The starting design is a 66-residue minibinder made of two helices joined by a loop. It lies along a mostly helical surface of GrpE, a protein from Chloroflexota.

Target sequence: MMPRNSEDEYNGEPETEAVEKEGAEVPGPALAGERKKAEEYLASWQRAQADFVNYKRRMEQERLDFNRYANANLILGLLPVLDDLERALEAVPAKYKNHDWVEGVRLVERKFKTSLEGQGVKPIQALGEPFDPNFHEALRQDKGREGIIIEVFQKGYMLNDKLLRPARVVVGNGEGETKEEE

Starting design: DEEKEFAYRMYELLSKIPEELEEYKEKSSKGEDPDLEKIAREIEELAKELQKIIDRLLEELEEEEQ

Computed backbone of the complex, before any changes:
Amino acid sequence: MMPRNSEDEYNGEPETEAVEKEGAEVPGPALAGERKKAEEYLASWQRAQADFVNYKRRMEQERLDFNRYANANLILGLLPVLDDLERALEAVPAKYKNHDWVEGVRLVERKFKTSLEGQGVKPIQALGEPFDPNFHEALRQDKGREGIIIEVFQKGYMLNDKLLRPARVVVGNGEGETKEEE
Amino acid sequence: DEEKEFAYRMYELLSKIPEELEEYKEKSSKGEDPDLEKIAREIEELAKELQKIIDRLLEELEEEEQ
Repeated sequence: MMPRNSEDEYNGEPETEAVEKEGAEVPGPALAGERKKAEEYLASWQRAQADFVNYKRRMEQERLDFNRYANANLILGLLPVLDDLERALEAVPAKYKNHDWVEGVRLVERKFKTSLEGQGVKPIQALGEPFDPNFHEALRQDKGREGIIIEVFQKGYMLNDKLLRPARVVVGNGEGETKEEE
Repeated sequence: DEEKEFAYRMYELLSKIPEELEEYKEKSSKGEDPDLEKIAREIEELAKELQKIIDRLLEELEEEEQ
């Protein structure tokens, strides 16, 4: 292989400096100058390699971040329609809840949700929990335990450790919790 | 690619909903149970709507690769 390593032949253009030193210098100073220049080339090469490694790591991280955002947008688009599908299945009259096609569609919905969980999508636990604005959005207050979620209007979801969509809820206002009679 | 594989899997799962409904539609007398028939049509349309959302994303991903 004719070229070994083009950057390493940078033993530096020492002939430019060597010509100048050959003409004017004693061997001791010329040798020290060559050694120092060699050390500087090595340091520069090591810096370039470190920079390249850091560049590669950054590009891989940016690629991973991009993929995560794209999945989130798809999932966000699916969730409202999935909500409607759940409501439609809940509307099936009780006498048909064990009908063959109803059970088959429920199985598909369950597998769809399991696939979302495999991507890191998890439902937010809301009903009966204390209201927390980091995970829930209060639509209104109503009769119930003070500060406790009494109804879930729309399910919320996490994607891994990140909020994808808050749960939209109704929060208790303290009425009916042993309120003063009269 | 992982994004496209996920989208294809979700699309395939949704295609099973029309399949589940096909036998019911063929054997059910029209008008026999109008409330259940309405729900079945709504579920089928929702499955198709989900598939359209997925198709739109797949088209966008293919355009970016070109």

The binder's first helix runs past the target's Phe112, Val108 and Val105, while its second covers Leu74, Leu78, Val81 and Leu85. Near the loop, the binder meets the target's Tyr96 and Trp101. All structures and binding changes here are computed from predicted interfaces, not measured. Each mutant is built on the running best and compared with it.

## Mutant 1: D33A

D33A ranks worse than the starting design. Asp33, in the binder's loop, rests against the target's Tyr96 and hydrogen bonds to it. Alanine's methyl group cannot make that bond, which may explain the loss, though the mutant has no reliable pose to inspect.

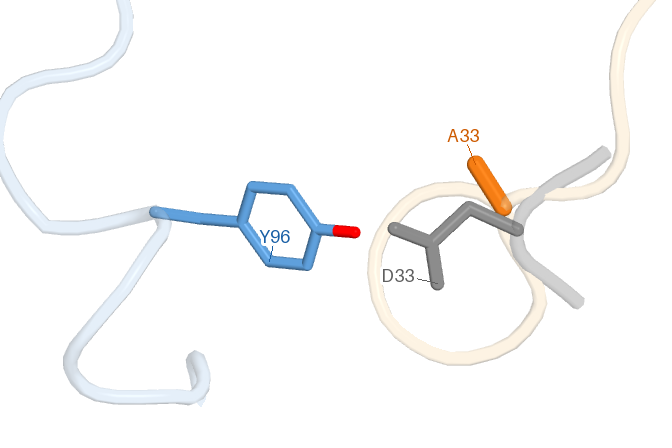
D33A laid onto the earlier pose beside the target's Tyr96, with the old side chain gray, the new one orange and target residues blue. Each close-up shows one of several predicted models, with close polar atoms joined by dashes; the text follows the consensus of the predictions, so the two can differ.

## Mutant 2: K16Q

K16Q leaves predicted binding about the same. Lys16, on the first helix, sits near the target's like-charged Lys111. Neutral glutamine removes that pairing and touches the target's Val108, but the repulsion apparently costs little, and the mutation is not kept.

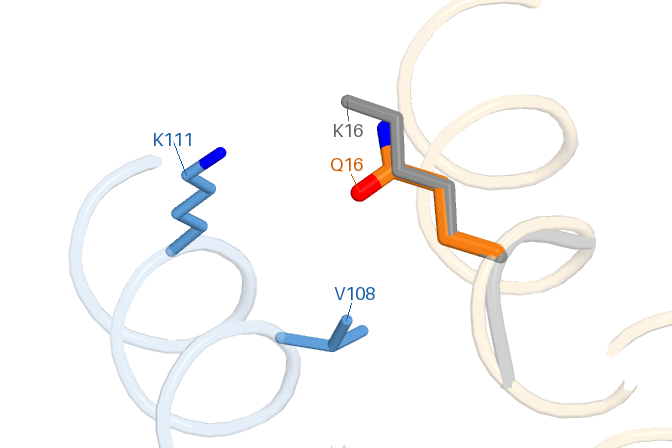
K16Q with the target's Val108 and Lys111.

## Mutant 3: L36M

L36M is predicted to weaken binding. Leu36, early in the second helix, nestles against the target's Tyr96 and Trp101. Methionine is also hydrophobic, but longer and unbranched, and its placement is uncertain. The rings may prefer leucine's shape.

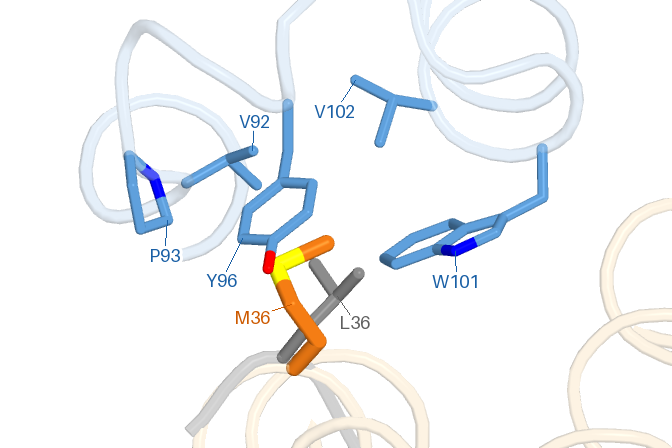
L36M among the target's Val92, Pro93, Tyr96, Trp101 and Val102.

## Mutant 4: L14Y/E20H/E49Y

L14Y/E20H/E49Y ranks far worse. The binder's Leu14, Glu20 and Glu49 touch the target's Phe112, Gly104 and Val81, respectively. All three become rings, and no dependable pose emerges. Crowding is plausible, but no one mutation can be blamed.

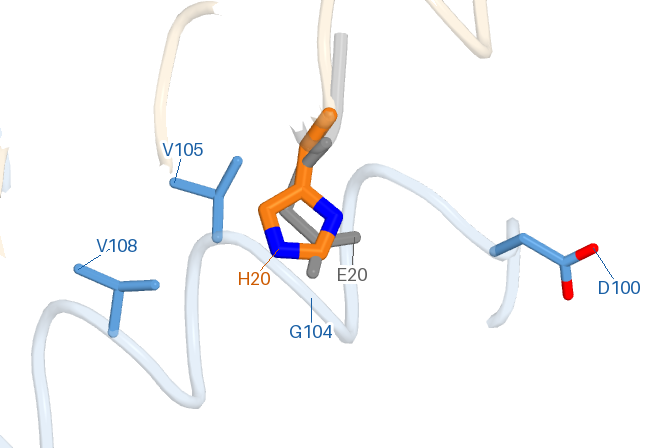
E20H laid onto the earlier pose, near the target's Asp100, Gly104, Val105 and Val108.

## Mutant 5: A40L

A40L is expected to reduce affinity sharply. Ala40, on the second helix, lies directly against the target's Trp101. The model cannot place this mutant with confidence, but a gap that suits a methyl group may be too tight for leucine.

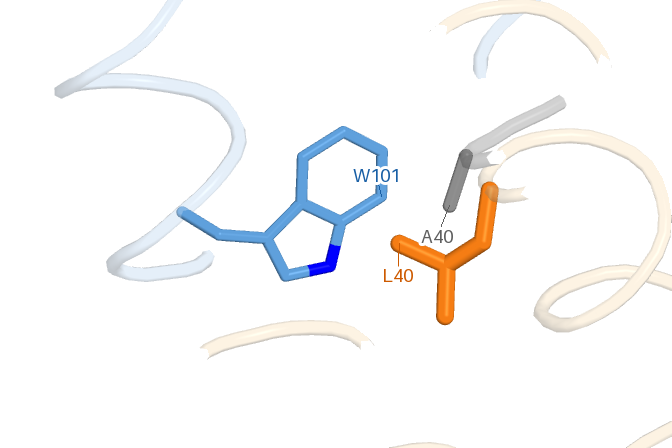
A40L laid onto the earlier pose, next to the target's Trp101.

## Mutant 6: L57F

L57F is predicted to bind better and becomes the running best. Late in the second helix, Leu57 and its replacement both contact the target's Leu74. With the partner unchanged, the gain may come from the broader ring covering more hydrophobic surface.

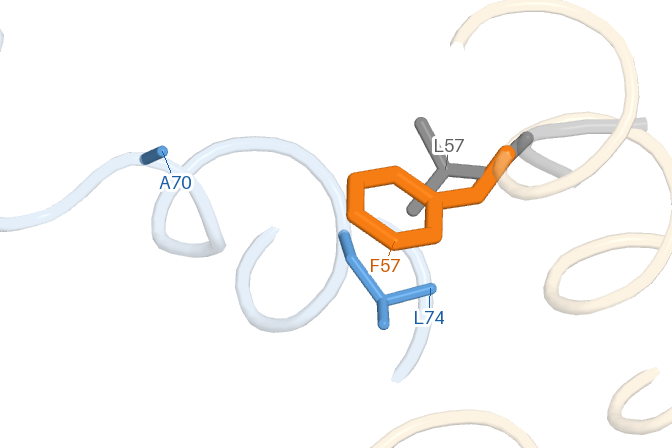
L57F with the target's Ala70 and Leu74.

## Mutant 7: I43W

I43W ranks far below the running best. The binder's Ile43 fits among the target's Leu85, Ala88, Leu89, Trp101 and Val105. Tryptophan is probably too bulky for this enclosed hydrophobic spot, although the mutant gives no trustworthy pose to confirm it.

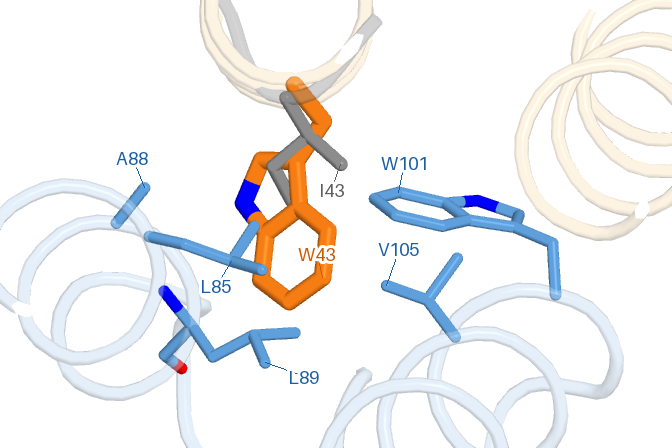
I43W laid onto the earlier pose, amid the target's Leu85, Ala88, Leu89, Trp101 and Val105.

## Mutant 8: E3Q

E3Q is predicted to strengthen binding greatly, and joins L57F in the running best. Glu3, at the start of the first helix, only grazes the target's Ala70. Gln3 settles against it and hydrogen bonds to the target's Asn67. A neutral amide can both donate and accept hydrogen bonds and is easier to shield from water than a carboxylate, so either property could help.

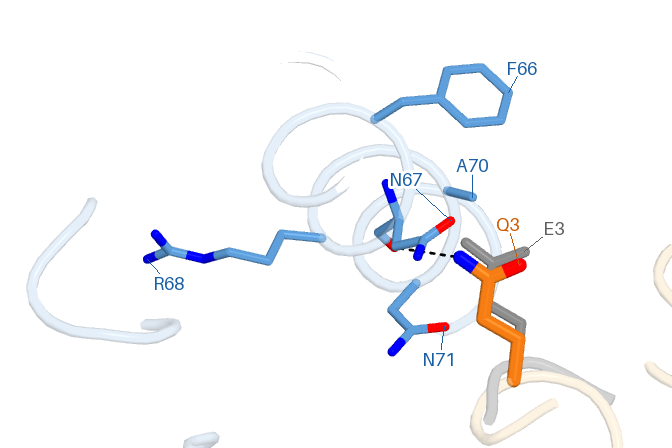
E3Q with the target's Phe66, Asn67, Arg68, Ala70 and Asn71.

## Mutant 9: L21D

L21D is predicted to bind far worse. Leu21, on the first helix, leans on the target's Trp101. Aspartate hydrogen bonds to that residue instead, while the binder's Ile17 loses contact with the target's Val105. The new bond seems poor payment for putting a charge in a hydrophobic patch.

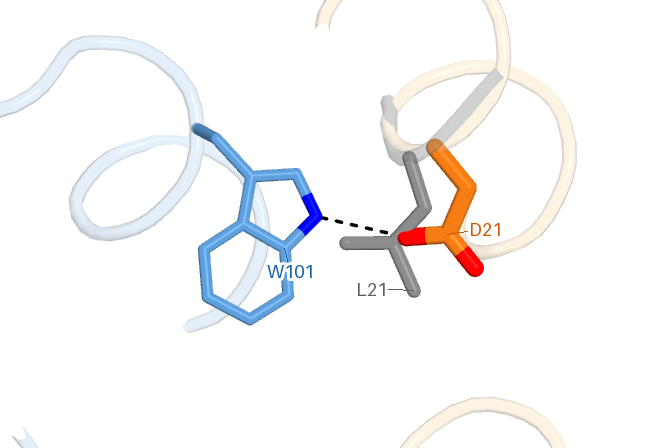
L21D beside the target's Trp101.

## Mutant 10: L36W

With L36W, expected affinity falls steeply. A large indole replaces the leucine lying against the target's Tyr96 and Trp101, and the pose becomes uncertain. Together with L36M, this suggests that the site needs a particular shape as well as a hydrophobic side chain.

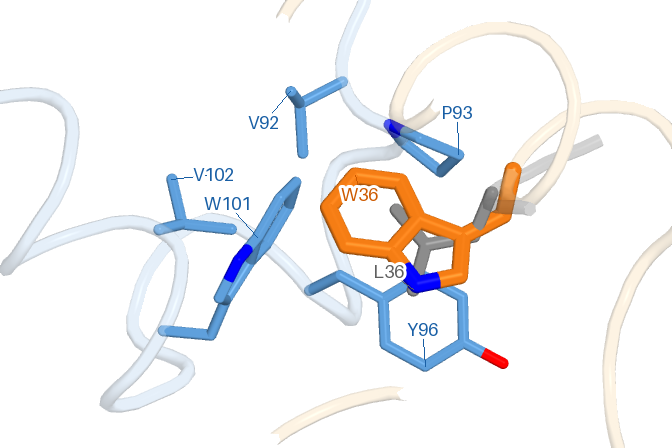
L36W among the target's Val92, Pro93, Tyr96, Trp101 and Val102.

## Mutant 11: I39Y/I43W/I53V

I39Y/I43W/I53V ranks much worse. Along the second helix, Ile39 touches the target's Ala91 and Val92, Ile43 fills the pocket by Leu85, and Ile53 meets Gly77 and Leu78. The mutant has no convincing pose. I43W was very costly alone and could account for this, so we learn little about the other two.

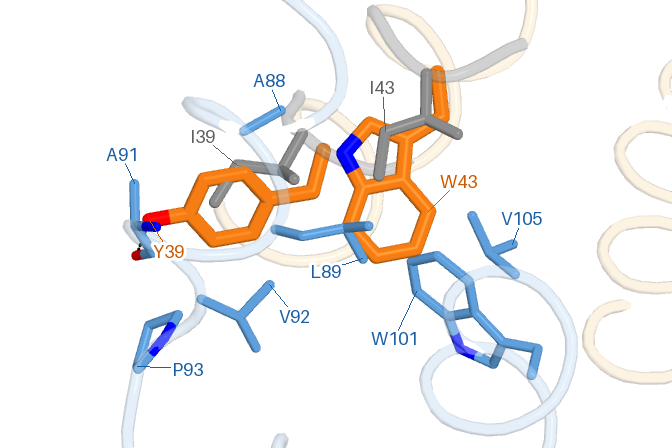
I43W and I39Y with the target's Ala88, Leu89, Ala91, Val92, Pro93, Trp101 and Val105.

## Mutant 12: A40L

A40L, now on the design carrying E3Q/L57F, is again predicted to weaken binding severely. This time there is a pose to read. Leucine touches the target's Trp101 as alanine did, but the binder's Ile43 loses the target's Ala88. The extra bulk may be prying the neighboring surfaces apart.

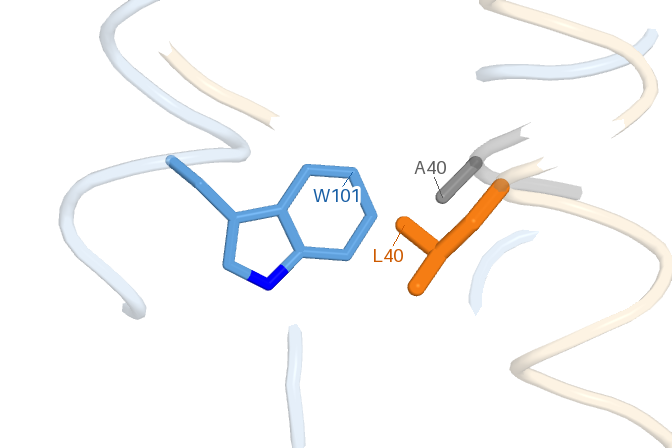
A40L beside the target's Trp101.

## Mutant 13: I53L

I53L is expected to reduce affinity. The binder's Ile53 contacts the target's Gly77 and Leu78, whereas leucine keeps only Leu78. The two side chains are the same size, so isoleucine's branch near the backbone may better suit the flat spot left by glycine.

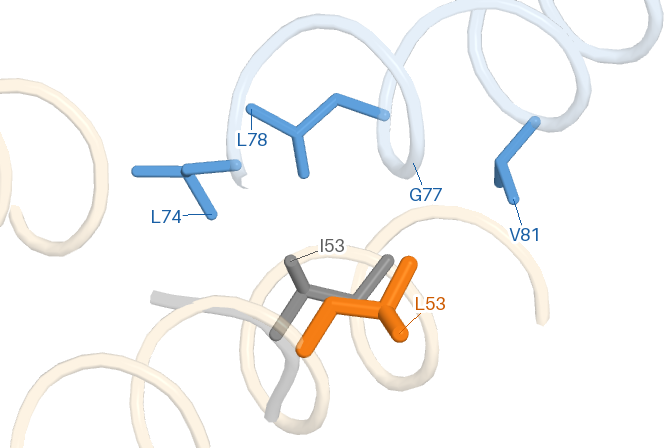
I53L with the target's Leu74, Gly77, Leu78 and Val81.

## Mutant 14: L36K/L50I/I53Y

L36K/L50I/I53Y is predicted to bind much worse. It brings a charge to the site by the target's Tyr96 and Trp101, reshapes the contact with Leu78 and Val81, and puts a ring where Ile53 meets Gly77 and Leu78. Without a credible pose or the single mutants, these effects cannot be separated.

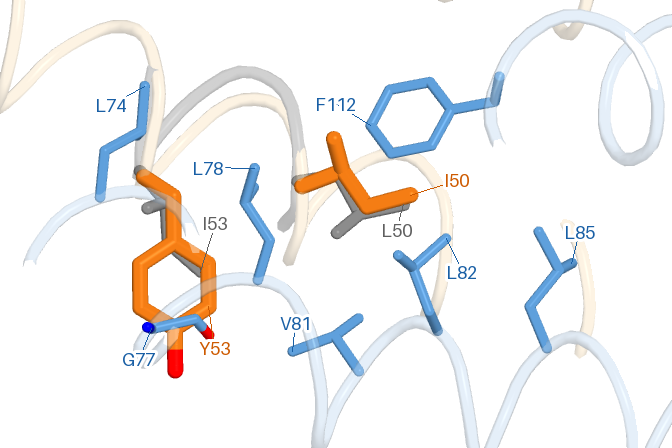
I53Y and L50I laid onto the earlier pose, near the target's Leu74, Gly77, Leu78, Val81, Leu82, Leu85 and Phe112.

## Mutant 15: L50K

L50K ranks far worse. Leu50, on the second helix, covers the target's Leu78 and Val81, and lysine retains only Val81. Elsewhere, the binder's Phe6 and Leu13 pick up the target's Ile75 and Phe112, but Ile17 loses Val105, and Ile43 loses Leu85 and Leu89. A charge on this hydrophobic face appears to shift the whole interface.

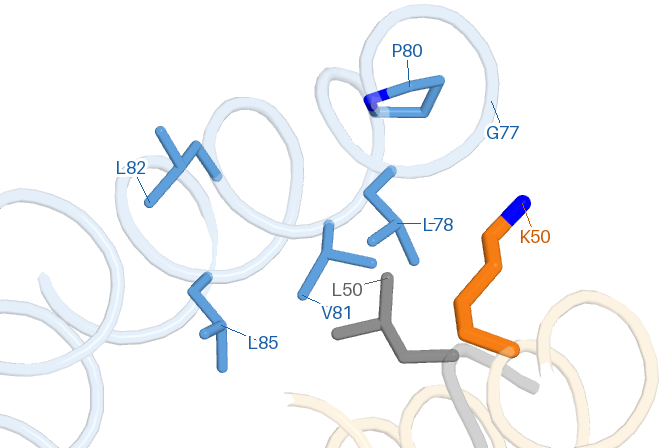
L50K with the target's Gly77, Leu78, Pro80, Val81, Leu82 and Leu85.

## Mutant 16: I43T/F57P/E64S

A large drop in affinity is expected for I43T/F57P/E64S, whose pose is unresolved. Threonine is smaller and more polar than the pocket-filling Ile43. Proline removes the ring resting on the target's Leu74 and tends to break helices. Glu64 merely brushes the target's Phe66. The first two mutations are the likelier causes, though neither is tested alone.

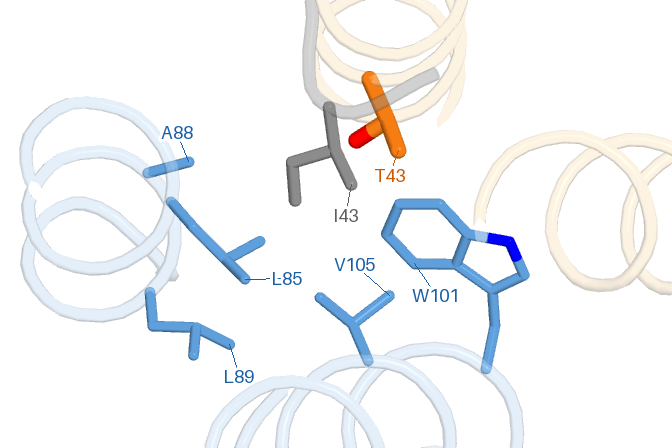
I43T among the target's Leu85, Ala88, Leu89, Trp101 and Val105.

## Mutant 17: M10L/S28Y/K48R

M10L/S28Y/K48R ranks better, and all three mutations enter the running best. On the first helix, Met10 touches the target's Phe112 and Leu116, while Leu10 keeps just Phe112. In the loop, Ser28 has no steady partner, and Tyr28 faintly contacts the target's His99. Neither Lys48 nor Arg48, on the second helix, holds a lasting contact. These changes do not explain the gain, and no single mutation can take the credit.

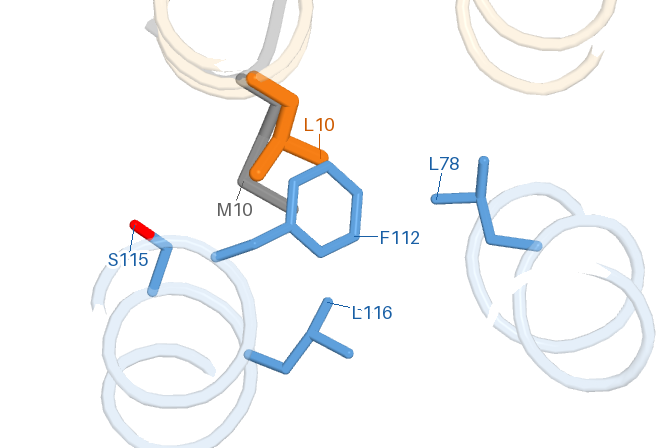
M10L with the target's Leu78, Phe112, Ser115 and Leu116.

## Mutant 18: E20W

E20W is predicted to weaken binding. The binder's Glu20 lies over the target's Gly104, and tryptophan extends that contact to Val105 and Val108. Touching more of the target does not help here, and the contacts do not show why.

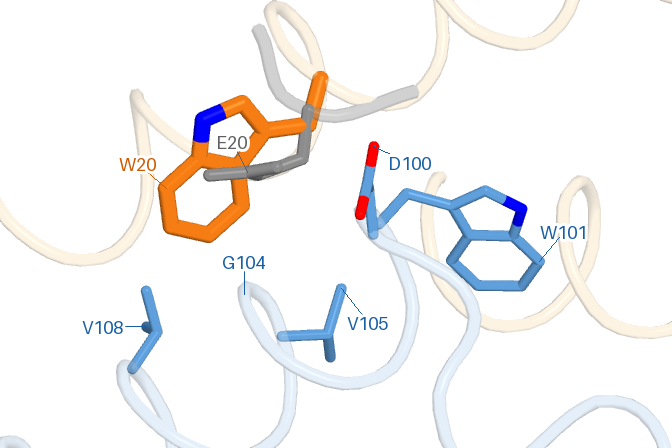
E20W with the target's Asp100, Trp101, Gly104, Val105 and Val108.

## The final design and what the target wants

The best design overall carries E3Q/M10L/S28Y/K48R/L57F. It ranks far better than the start and has a confidently predicted interface.

Final design: DEQKEFAYRLYELLSKIPEELEEYKEKYSKGEDPDLEKIAREIEELARELQKIIDRFLEELEEEEQ

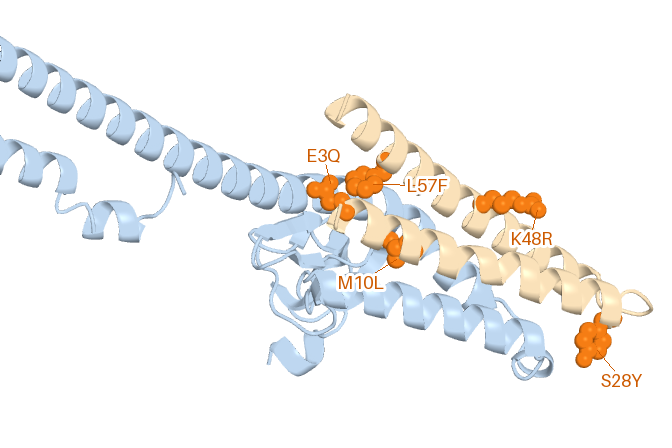
The whole final complex, with the target pale blue, the binder pale orange and side chains that differ from the start as orange spheres.

The predictions favor a closely fitted hydrophobic core. The binder's Leu21, Leu36, Ala40 and Ile43 gather around the target's Trp101, with position 40 best kept small and positions 36 and 43 aliphatic and medium-sized. Leu50 and Ile53 continue this strip over the target's Leu78, and Asp33 adds a hydrogen bond to the target's Tyr96.

The clearest predicted gains lie at the end away from the loop. Position 57 favors phenylalanine over leucine, and in the final model its ring spans the target's Ala70 and Leu74. Position 3 favors glutamine over glutamate. It ends up against the target's Phe66 and Asn67, though without the earlier hydrogen bond, so that bond may not be essential.

The predictions argue against charges at binder positions 21 and 50, extra bulk at 20, 36, 40 and 43, and even modest changes of shape at 36 and 53. They favor preserving the fit around the target's Trp101 and Leu78 while refining the edge near its Asn67 and Leu74.